Client: My target is a carboxymuconolactone decarboxylase-like domain-containing protein from the Bacteroidota/Chlorobiota group: MPESFAEHQERVREMAREKYPFIPNQIRVLNEHSPAAAETYIATMNAIEDGELAPHEREAVILAISRYNDCHYCARTHAFLGSEAGLSNDAIEAIHRGGLPEEPRLRALVQATRILLDKRGWLDREDIETLDRRSVSRTDLYEINVLIGLKIFSNYVNHVARTEVDEPITQAPNIQEMWPVVGKMKWQGEGEAPKTTYR

The starting binder is a nanobody: EVQLVESGGGVVQPGGSLRLSCAASGFTFSKHWMSWVRQAPGKGPEWVSYIQKKYLKTRYADSVKGRFTISRDNSKNTLYLQMNSLRPEDTALYYCAKPYGLSLIRNGLLSSQGTLVTVSS

A model of the two together, with the target as the first chain:
């Protein structure tokens, strides 16, 4: 018997419960209308976690993408997850404002992420050589591109759905010093400042 | 219910060694990468090391590379951090983390608050 829509939704909930301590609102809104899309997000994230980027490095990249794409949900959620993975508050704040973290490896990864986004992947030989000298390998670039694709997908879903940040994350005590004002920090990147609330 | 319980911290002189353990329960341990994070007094969290779930590759922060070794025993659901050549700047609260564990939200519901390492003469 083929899997029904409702059966597919339940299988996605099982995948989410295995990965997360609660089903994130981003997964809930996806699963309500497309369990195939929800499954795609979870499966892709599981796969890239076996790559070469360390967890705090992936969070820095995700933060940069999510602020670039103006995703309120992902910027706040990944500020928390980045802190949990060991990103410093200074690094999270710098990335959120369109600046660069001081740590050389994270700095280079965020630079690579923004260049890839700005150029829509059209890096020239000098770009690749410059990033390589800063220890951003071809492997790093490809893993960053996976995250770019995945987070553009999820960032845009969150825009359409007006996804609210999960209540447990909004109440996390270790981010209280920073998170109430994260959306009020002055933008230091190029272009228009990312939106901090839904309109 | 996810639980991560750290142990093995203590007071040690510079140059000494400690071995930290993290006992895990409430999830399929072998299916998740695991990491060590530390937080020094008055500072934010600092990533120390991680170990992959599939290929068991390891990565280390530059500040600990060559001195610390992360390992896991999936049969015992336990993560380890062997710390050698300890320095005063290694003084911190050490805790283990799993992906999407949200352990910081759950501190009031979980018994774990990390394990304190103090390196002092």
């Amino acid at each position: 018997m083929p899997e029904s829509f409702a059966e597919h939704q339940e299988r996605v909930r099982e995948m989410a419960r295995e990965k997360y301590p609660f089903i994130p609102n981003q997964i809930r809104v996806l699963n309500e209308h497309s369990p195939a899309a929800a499954e795609t997000y979870i499966a892709t994230m599981n796969a890239i976690e076996d790559g070469e980027l360390a967890p705090h490095e992936r969070e820095a990249v995700i933060l940069a993408i999510s602020r670039y794409n103006d995703c309120h949900y992902c910027a706040r959620t990944h500020a928390f997850l980045g802190s949990e993975a060991g990103l410093s508050n200074d690094a999270i704040e710098a990335i959120h404002r369109g600046g660069l973290p001081e740590e050389p490896r994270l700095r280079a990864l965020v630079q690579a992420t923004r260049i890839l986004l700005d150029k829509r992947g059209w890096l020239d030989r000098e770009d690749i050589e410059t990033l390589d000298r800063r220890s951003v390998s071809r492997t790093d670039l490809y893993e960053i591109n996976v995250l770019i694709g995945l987070k553009i997908f999820s960032n845009y879903v969150n825009h359409v759905a007006r996804t609210e940040v999960d209540e447990p994350i909004t109440q996390a005590p270790n981010i209280q010093e920073m998170w109430p004002v994260v959306g009020k920090m002055k933008w230091q990147g190029e272009g228009e400042a990312p939106k901090t609330t839904y309109r | 219910e996810v639980q991560l319980v750290e142990s093995g911290g203590g007071v040690v002189q510079p140059g000494g060694s400690l071995r930290l353990s993290c006992a895990a329960s409430g999830f399929t341990f072998s299916k998740h990468w695991m990491s060590w994070v530390r937080q020094a007094p008055g500072k934010g969290p600092e990533w120390v090391s991680y170990i992959q779930k599939k290929y068991l590759k390891t990565r280390y922060a530059d500040s600990v590379k060559g001195r610390f070794t992360i390992s896991r025993d999936n049969s015992k659901n336990t993560l380890y951090l062997q710390m050698n050549s300890l320095r005063p700047e290694d003084t911190a609260l050490y805790y283990c983390a799993k992906p999407y564990g949200l352990s910081l939200i759950r501190n009031g519901l979980l018994s774990s608050q990390g394990t304190l390492v103090t390196v002092s003469s």

How does it sit?

Consultant: All structures and binding effects here are computed, not measured. With each chain numbered sequentially, binder residues Q52, K53, K57 and R59 make polar contacts around the target's acidic D50, E52 and E57. Binder W33 and Y50 rest on target P55, and binder W47 on target H56 and G86. The binder loop from Y100 to I105 meets target P21, E49, F80 and E84.

Client: The first step changes the binder from S to R at position 103 and R to K at position 106. The originals graze target E84 and P21, respectively. Does it stick better?

Consultant: No, predicted binding stays roughly where it was. R103 makes a backbone hydrogen bond with target E84, while K106 finds no lasting partner. The starting design remains the baseline.

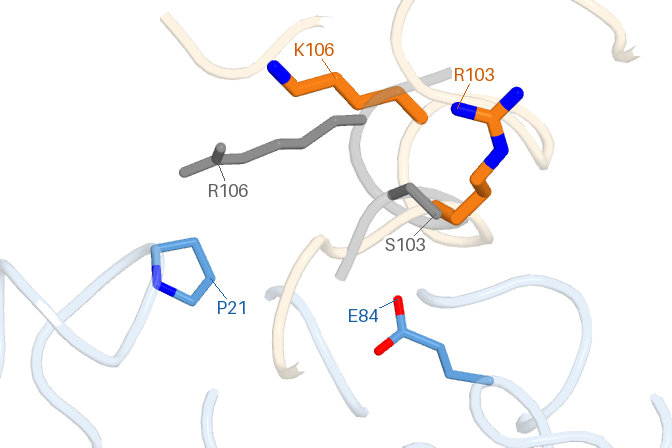
S to R at position 103 and R to K at position 106 near target P21 and E84, with old side chains gray, new ones orange and target residues blue. Here and below, any dashes link polar atoms that lie close in one sampled model; some don't hold up in repeat predictions, and the text doesn't count them.

Client: Binder I105 rests on target F80, P168 and A172. Would I to L at position 105 leave binding unaffected?

Consultant: Yes, essentially, in the prediction. Leucine keeps none of those contacts steadily, so they may contribute little.

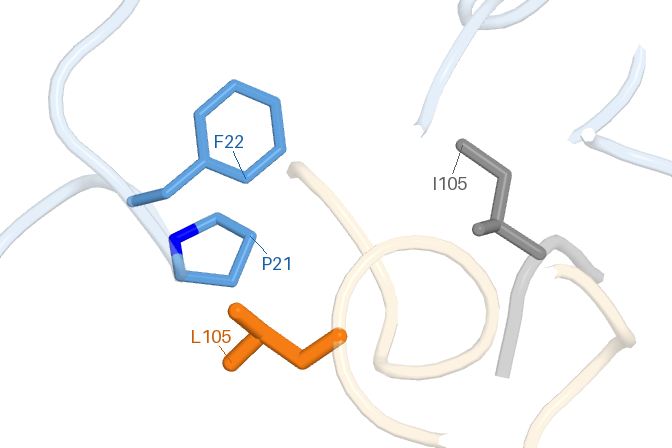
I to L at position 105 near target P21 and F22, with the old binder laid onto the new pose.

Client: Binder L102 lies against target P21 and has a backbone hydrogen bond with E84. After L to R at position 102, is binding more or less avid?

Consultant: Apparently neither, as modelled. Arginine only brushes P21, and binder Y100 loses its hydrogen bond to target E49. The contacts don't explain why that is tolerated.

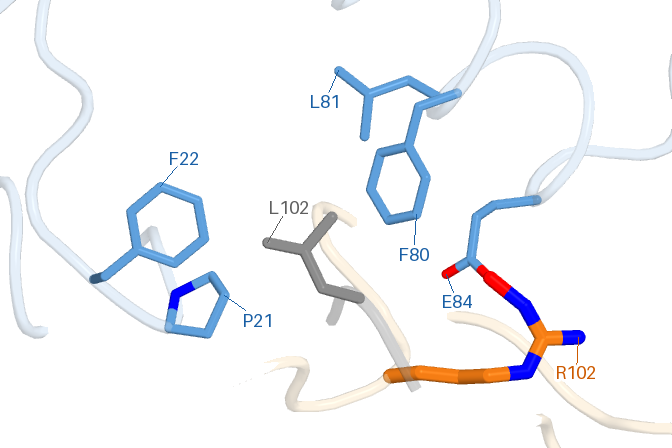
L to R at position 102, with target P21, F22, F80, L81 and E84.

Client: Does S to R at position 103 help alone, where serine just reaches target E84?

Consultant: No, computed binding holds level. Arginine also just reaches E84, so its charge apparently finds no firm partner.

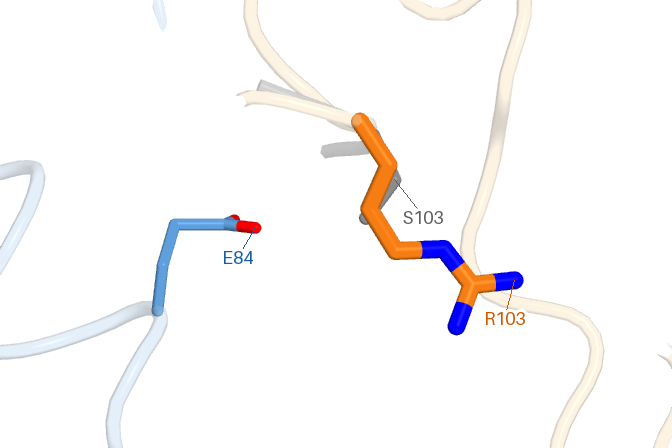
S to R at position 103 beside target E84.

Client: Binder L104 leans on target F80 and E84, and binder R106 skims target P21. Would L to R at position 104 with R to S at position 106 leave binding unaffected?

Consultant: Yes, little change is expected. R104 lightly touches target E84 and P173, and S106 target Q171 and P173. The leucine's packing seems dispensable.

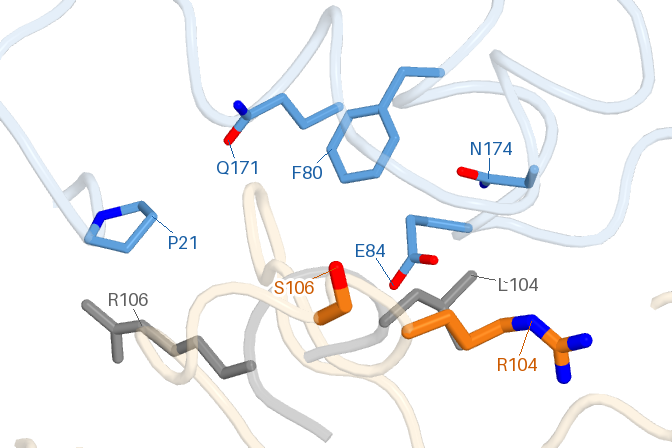
L to R at position 104 and R to S at position 106, with target P21, F80, E84 and Q171.

Client: Binder Q52 hydrogen-bonds to the backbone of target D50 and G51. Does Q to N at position 52 tighten or loosen binding?

Consultant: Neither, by the prediction. The shorter amide hardly reaches D50, suggesting those bonds matter little.

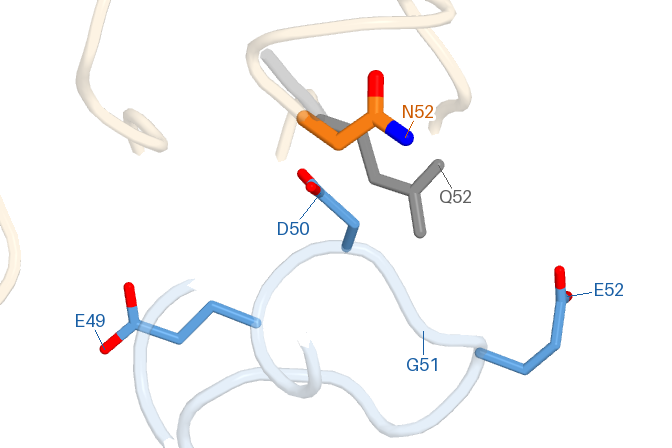
Q to N at position 52, with target E49, D50, G51 and E52.

Client: Binder K57 lies along target E52 and forms a salt bridge with it. Does K to V at position 57 improve binding?

Consultant: No, predicted binding is far worse. The variant cannot be placed reliably, so its contacts are unknown. The likely cause is that short, uncharged valine cannot pair with E52.

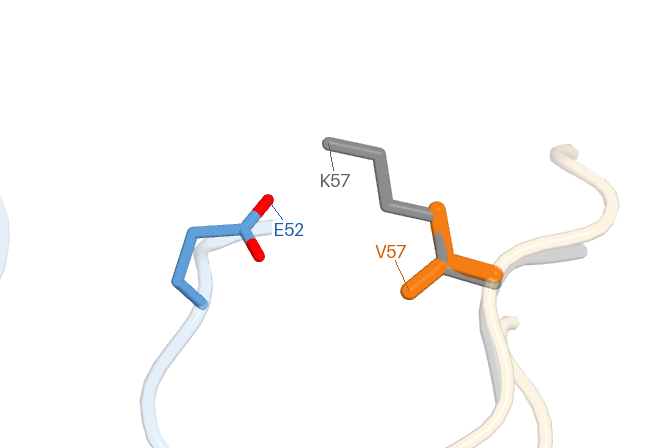
K to V at position 57 near target E52, with the variant laid onto the earlier pose.

Client: Binder K53 bonds to the backbone of target N46 and pairs with D50. Is binding unaffected by K to N at position 53?

Consultant: Essentially yes, as computed. Asparagine merely grazes D50, so this salt bridge appears less important than the one to E52.

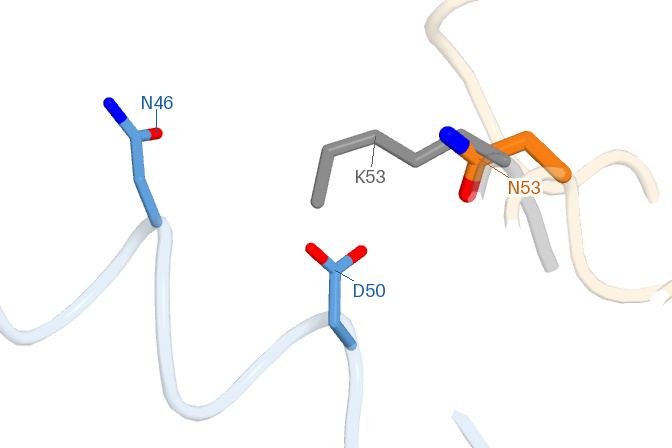
K to N at position 53, with target N46 and D50.

Client: Back to binder L102, against target P21 and E84. After L to Y at position 102, is binding stronger or weaker?

Consultant: Modelled binding looks unchanged. The ring nestles among target P21, F22, F80, L81 and I169, and binder K98 gains a hydrogen bond to the backbone of target K19. Losing the backbone bond with E84 may offset those gains.

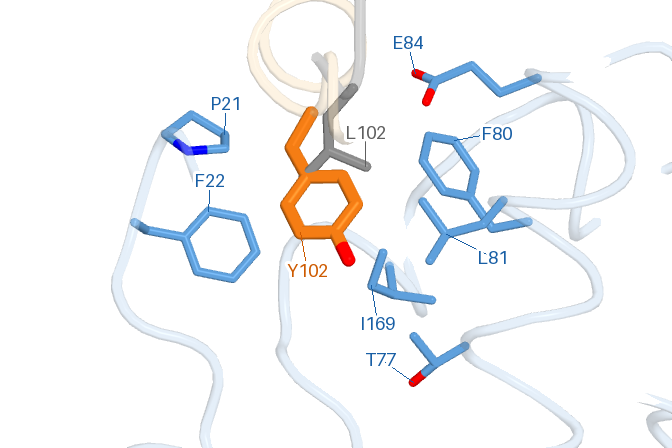
L to Y at position 102, with target P21, F22, F80, L81 and I169.

Client: Binder W33 sits on target E49 and P55. Does W to Y at position 33 make it stick better?

Consultant: Yes, predicted binding improves, and this becomes the baseline. Tyrosine keeps both contacts, while binder H32 gains a hydrogen bond to target E18. Perhaps the smaller ring lets the loop settle more favorably.

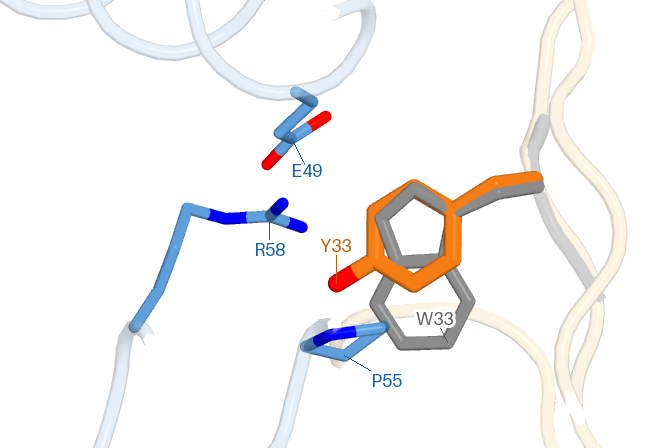
W to Y at position 33, with target E49, P55 and R58.

Client: Binder L102 now touches target P21, F22 and F80, keeping its backbone bond with E84. Would L to R at position 102 be neutral here?

Consultant: Yes, expected binding is much the same. Arginine retains only the backbone bond. Binder I105 loses some packing, but binder L104 shifts onto target P21, F22 and P168, possibly compensating.

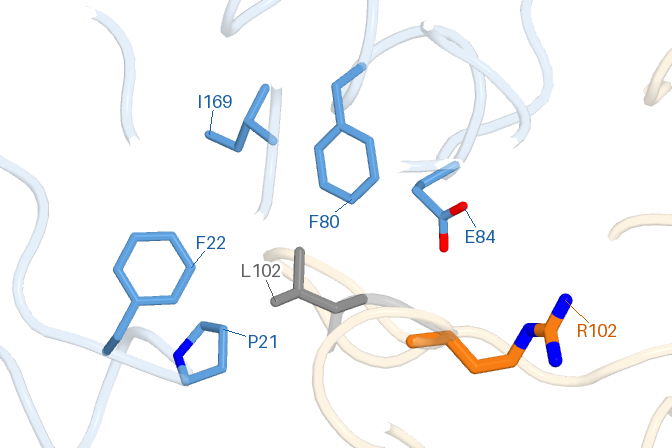
L to R at position 102, with target P21, F22, F80, E84 and I169.

Client: Binder S103 now has a backbone hydrogen bond with target E84. Is binding more or less avid after S to L at position 103?

Consultant: Neither, the prediction suggests. Leucine only skims E84, but binder Y100 and G101 gain backbone bonds with it, probably replacing the lost one.

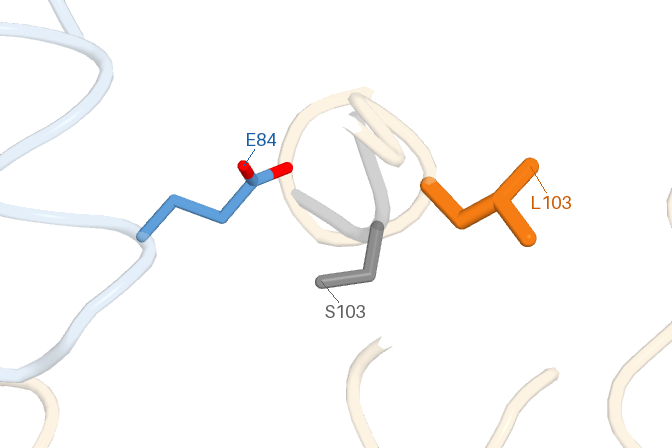
S to L at position 103 beside target E84.

Client: Binder G101 scarcely meets target E84. Does G to S at position 101 strengthen binding?

Consultant: Yes, computed binding improves, and the mutation joins the baseline. Serine hydrogen-bonds to E84 through both backbone and side chain. Binder Y100 gains a backbone bond there as S103 loses its own. The hydroxyl likely helps by giving the carboxylate a donor that glycine lacks.

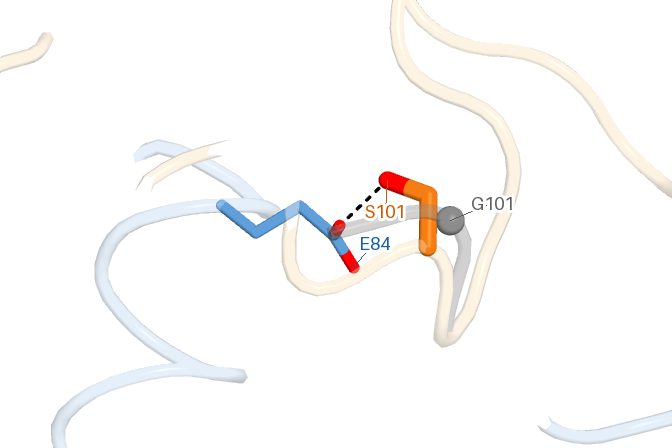
G to S at position 101 beside target E84.

Client: Binder H32 now only brushes target E18, while binder K53 holds target N46 and D50. Would H to N at position 32 with K to R at position 53 leave binding unaffected?

Consultant: No, binding is predicted to rise, and both are carried forward. N32 has no stable contact, R53 keeps the lysine's partners, and binder K31 gains a salt bridge with E18. That bridge may explain the gain, but this step cannot credit either mutation alone.

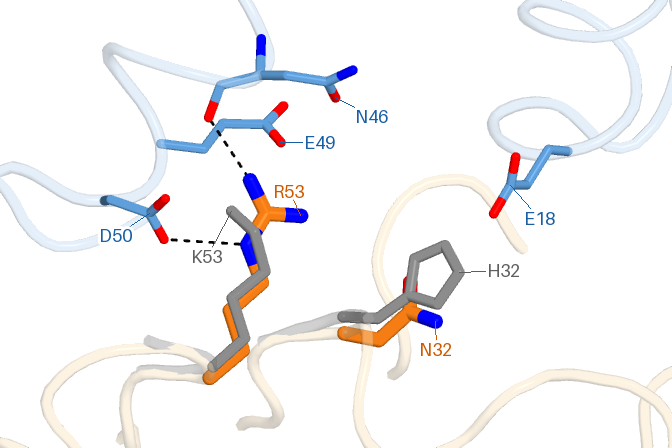
H to N at position 32 and K to R at position 53, with target E18, N46, E49 and D50.

Client: Binder L104 now rests on target F80 and S83. Does L to N at position 104 raise or lower affinity?

Consultant: Modelled affinity looks unchanged. Asparagine makes only glancing contact with target F80, E84, N174 and W179, again suggesting that this position needs no hydrophobic side chain.

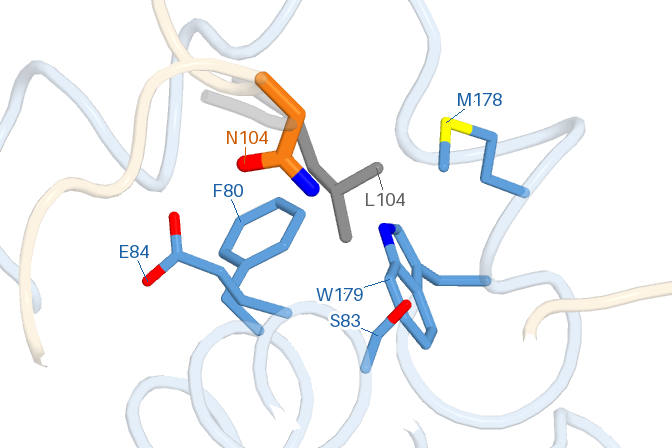
L to N at position 104, with target F80, S83, E84 and W179.

Client: Binder Y100 lies against target K19, Y20, E49 and L81, hydrogen-bonding to E49 and, by its backbone, to E84. Binder G108 has no regular partner. Does Y to F at position 100 with G to F at position 108 help?

Consultant: No, predicted binding is far worse. F100 keeps the E84 bond and touches target Y20, P21, F22, L81 and I169, but leaves K19 and E49. F108 meets target P173 and N174, while binder I105 loses target P168 and I169. The missing hydroxyl is a plausible cause, though either mutation could be responsible.

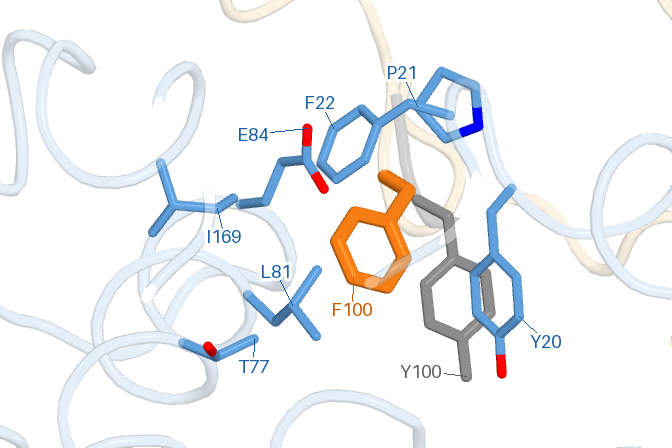
Y to F at position 100, with target Y20, P21, F22, L81, E84 and I169.

Client: With the same tyrosine contacts at stake, would Y to I at position 100 alone leave binding unaffected?

Consultant: No, expected binding drops sharply. Isoleucine touches target Y20, P21 and L81 but makes neither hydrogen bond. Both replacements lose target K19 and E49, suggesting that hydrophobic bulk cannot substitute for a ring with a polar tip.

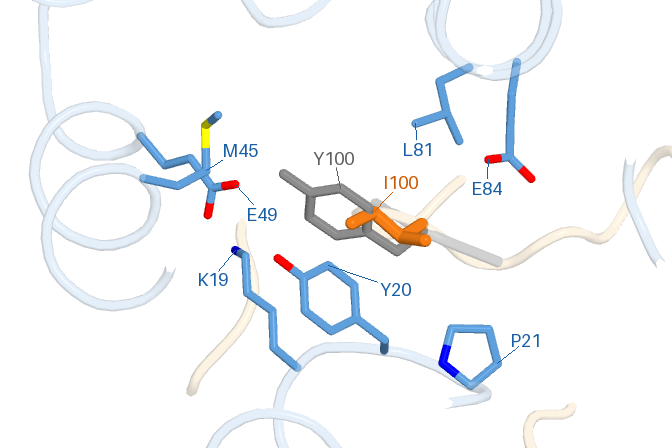
Y to I at position 100, with target K19, Y20, P21, E49, L81 and E84.

Client: Which design comes out best?

Consultant: The one combining W to Y at position 33, G to S at position 101, H to N at position 32 and K to R at position 53. It is predicted to bind far better than the start, with a confidently modelled interface: EVQLVESGGGVVQPGGSLRLSCAASGFTFSKNYMSWVRQAPGKGPEWVSYIQRKYLKTRYADSVKGRFTISRDNSKNTLYLQMNSLRPEDTALYYCAKPYSLSLIRNGLLSSQGTLVTVSS

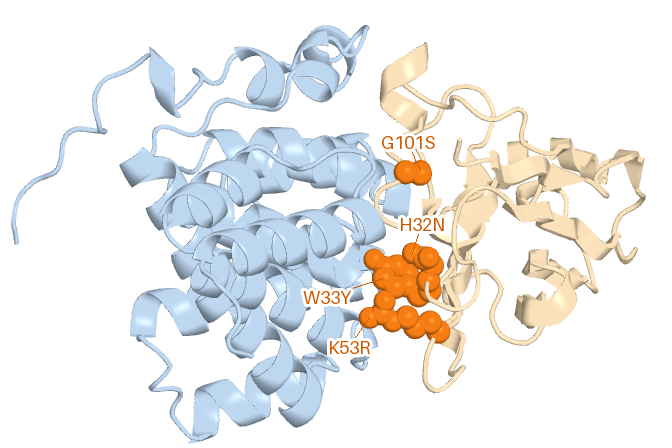
The final complex, with the target pale blue, the binder pale orange and side chains that differ from the start as orange spheres.

Client: What does this target want from a binder?

Consultant: The predictions favor well-placed partners for its acidic residues. The clearest are lysine at binder position 57 for target E52, tyrosine at 100 for target E49 and nearby packing, and serine at 101 for target E84. They also prefer tyrosine to tryptophan at 33, and favor asparagine at 32 together with arginine at 53.

Binder positions 52 and 102 through 106 tolerate the mutations tried without predicted gain, even with extra packing or positive charge. The changes to avoid, on these predictions, are those that trade the charge at 57 or the hydroxyl-bearing ring at 100 for a purely hydrophobic side chain.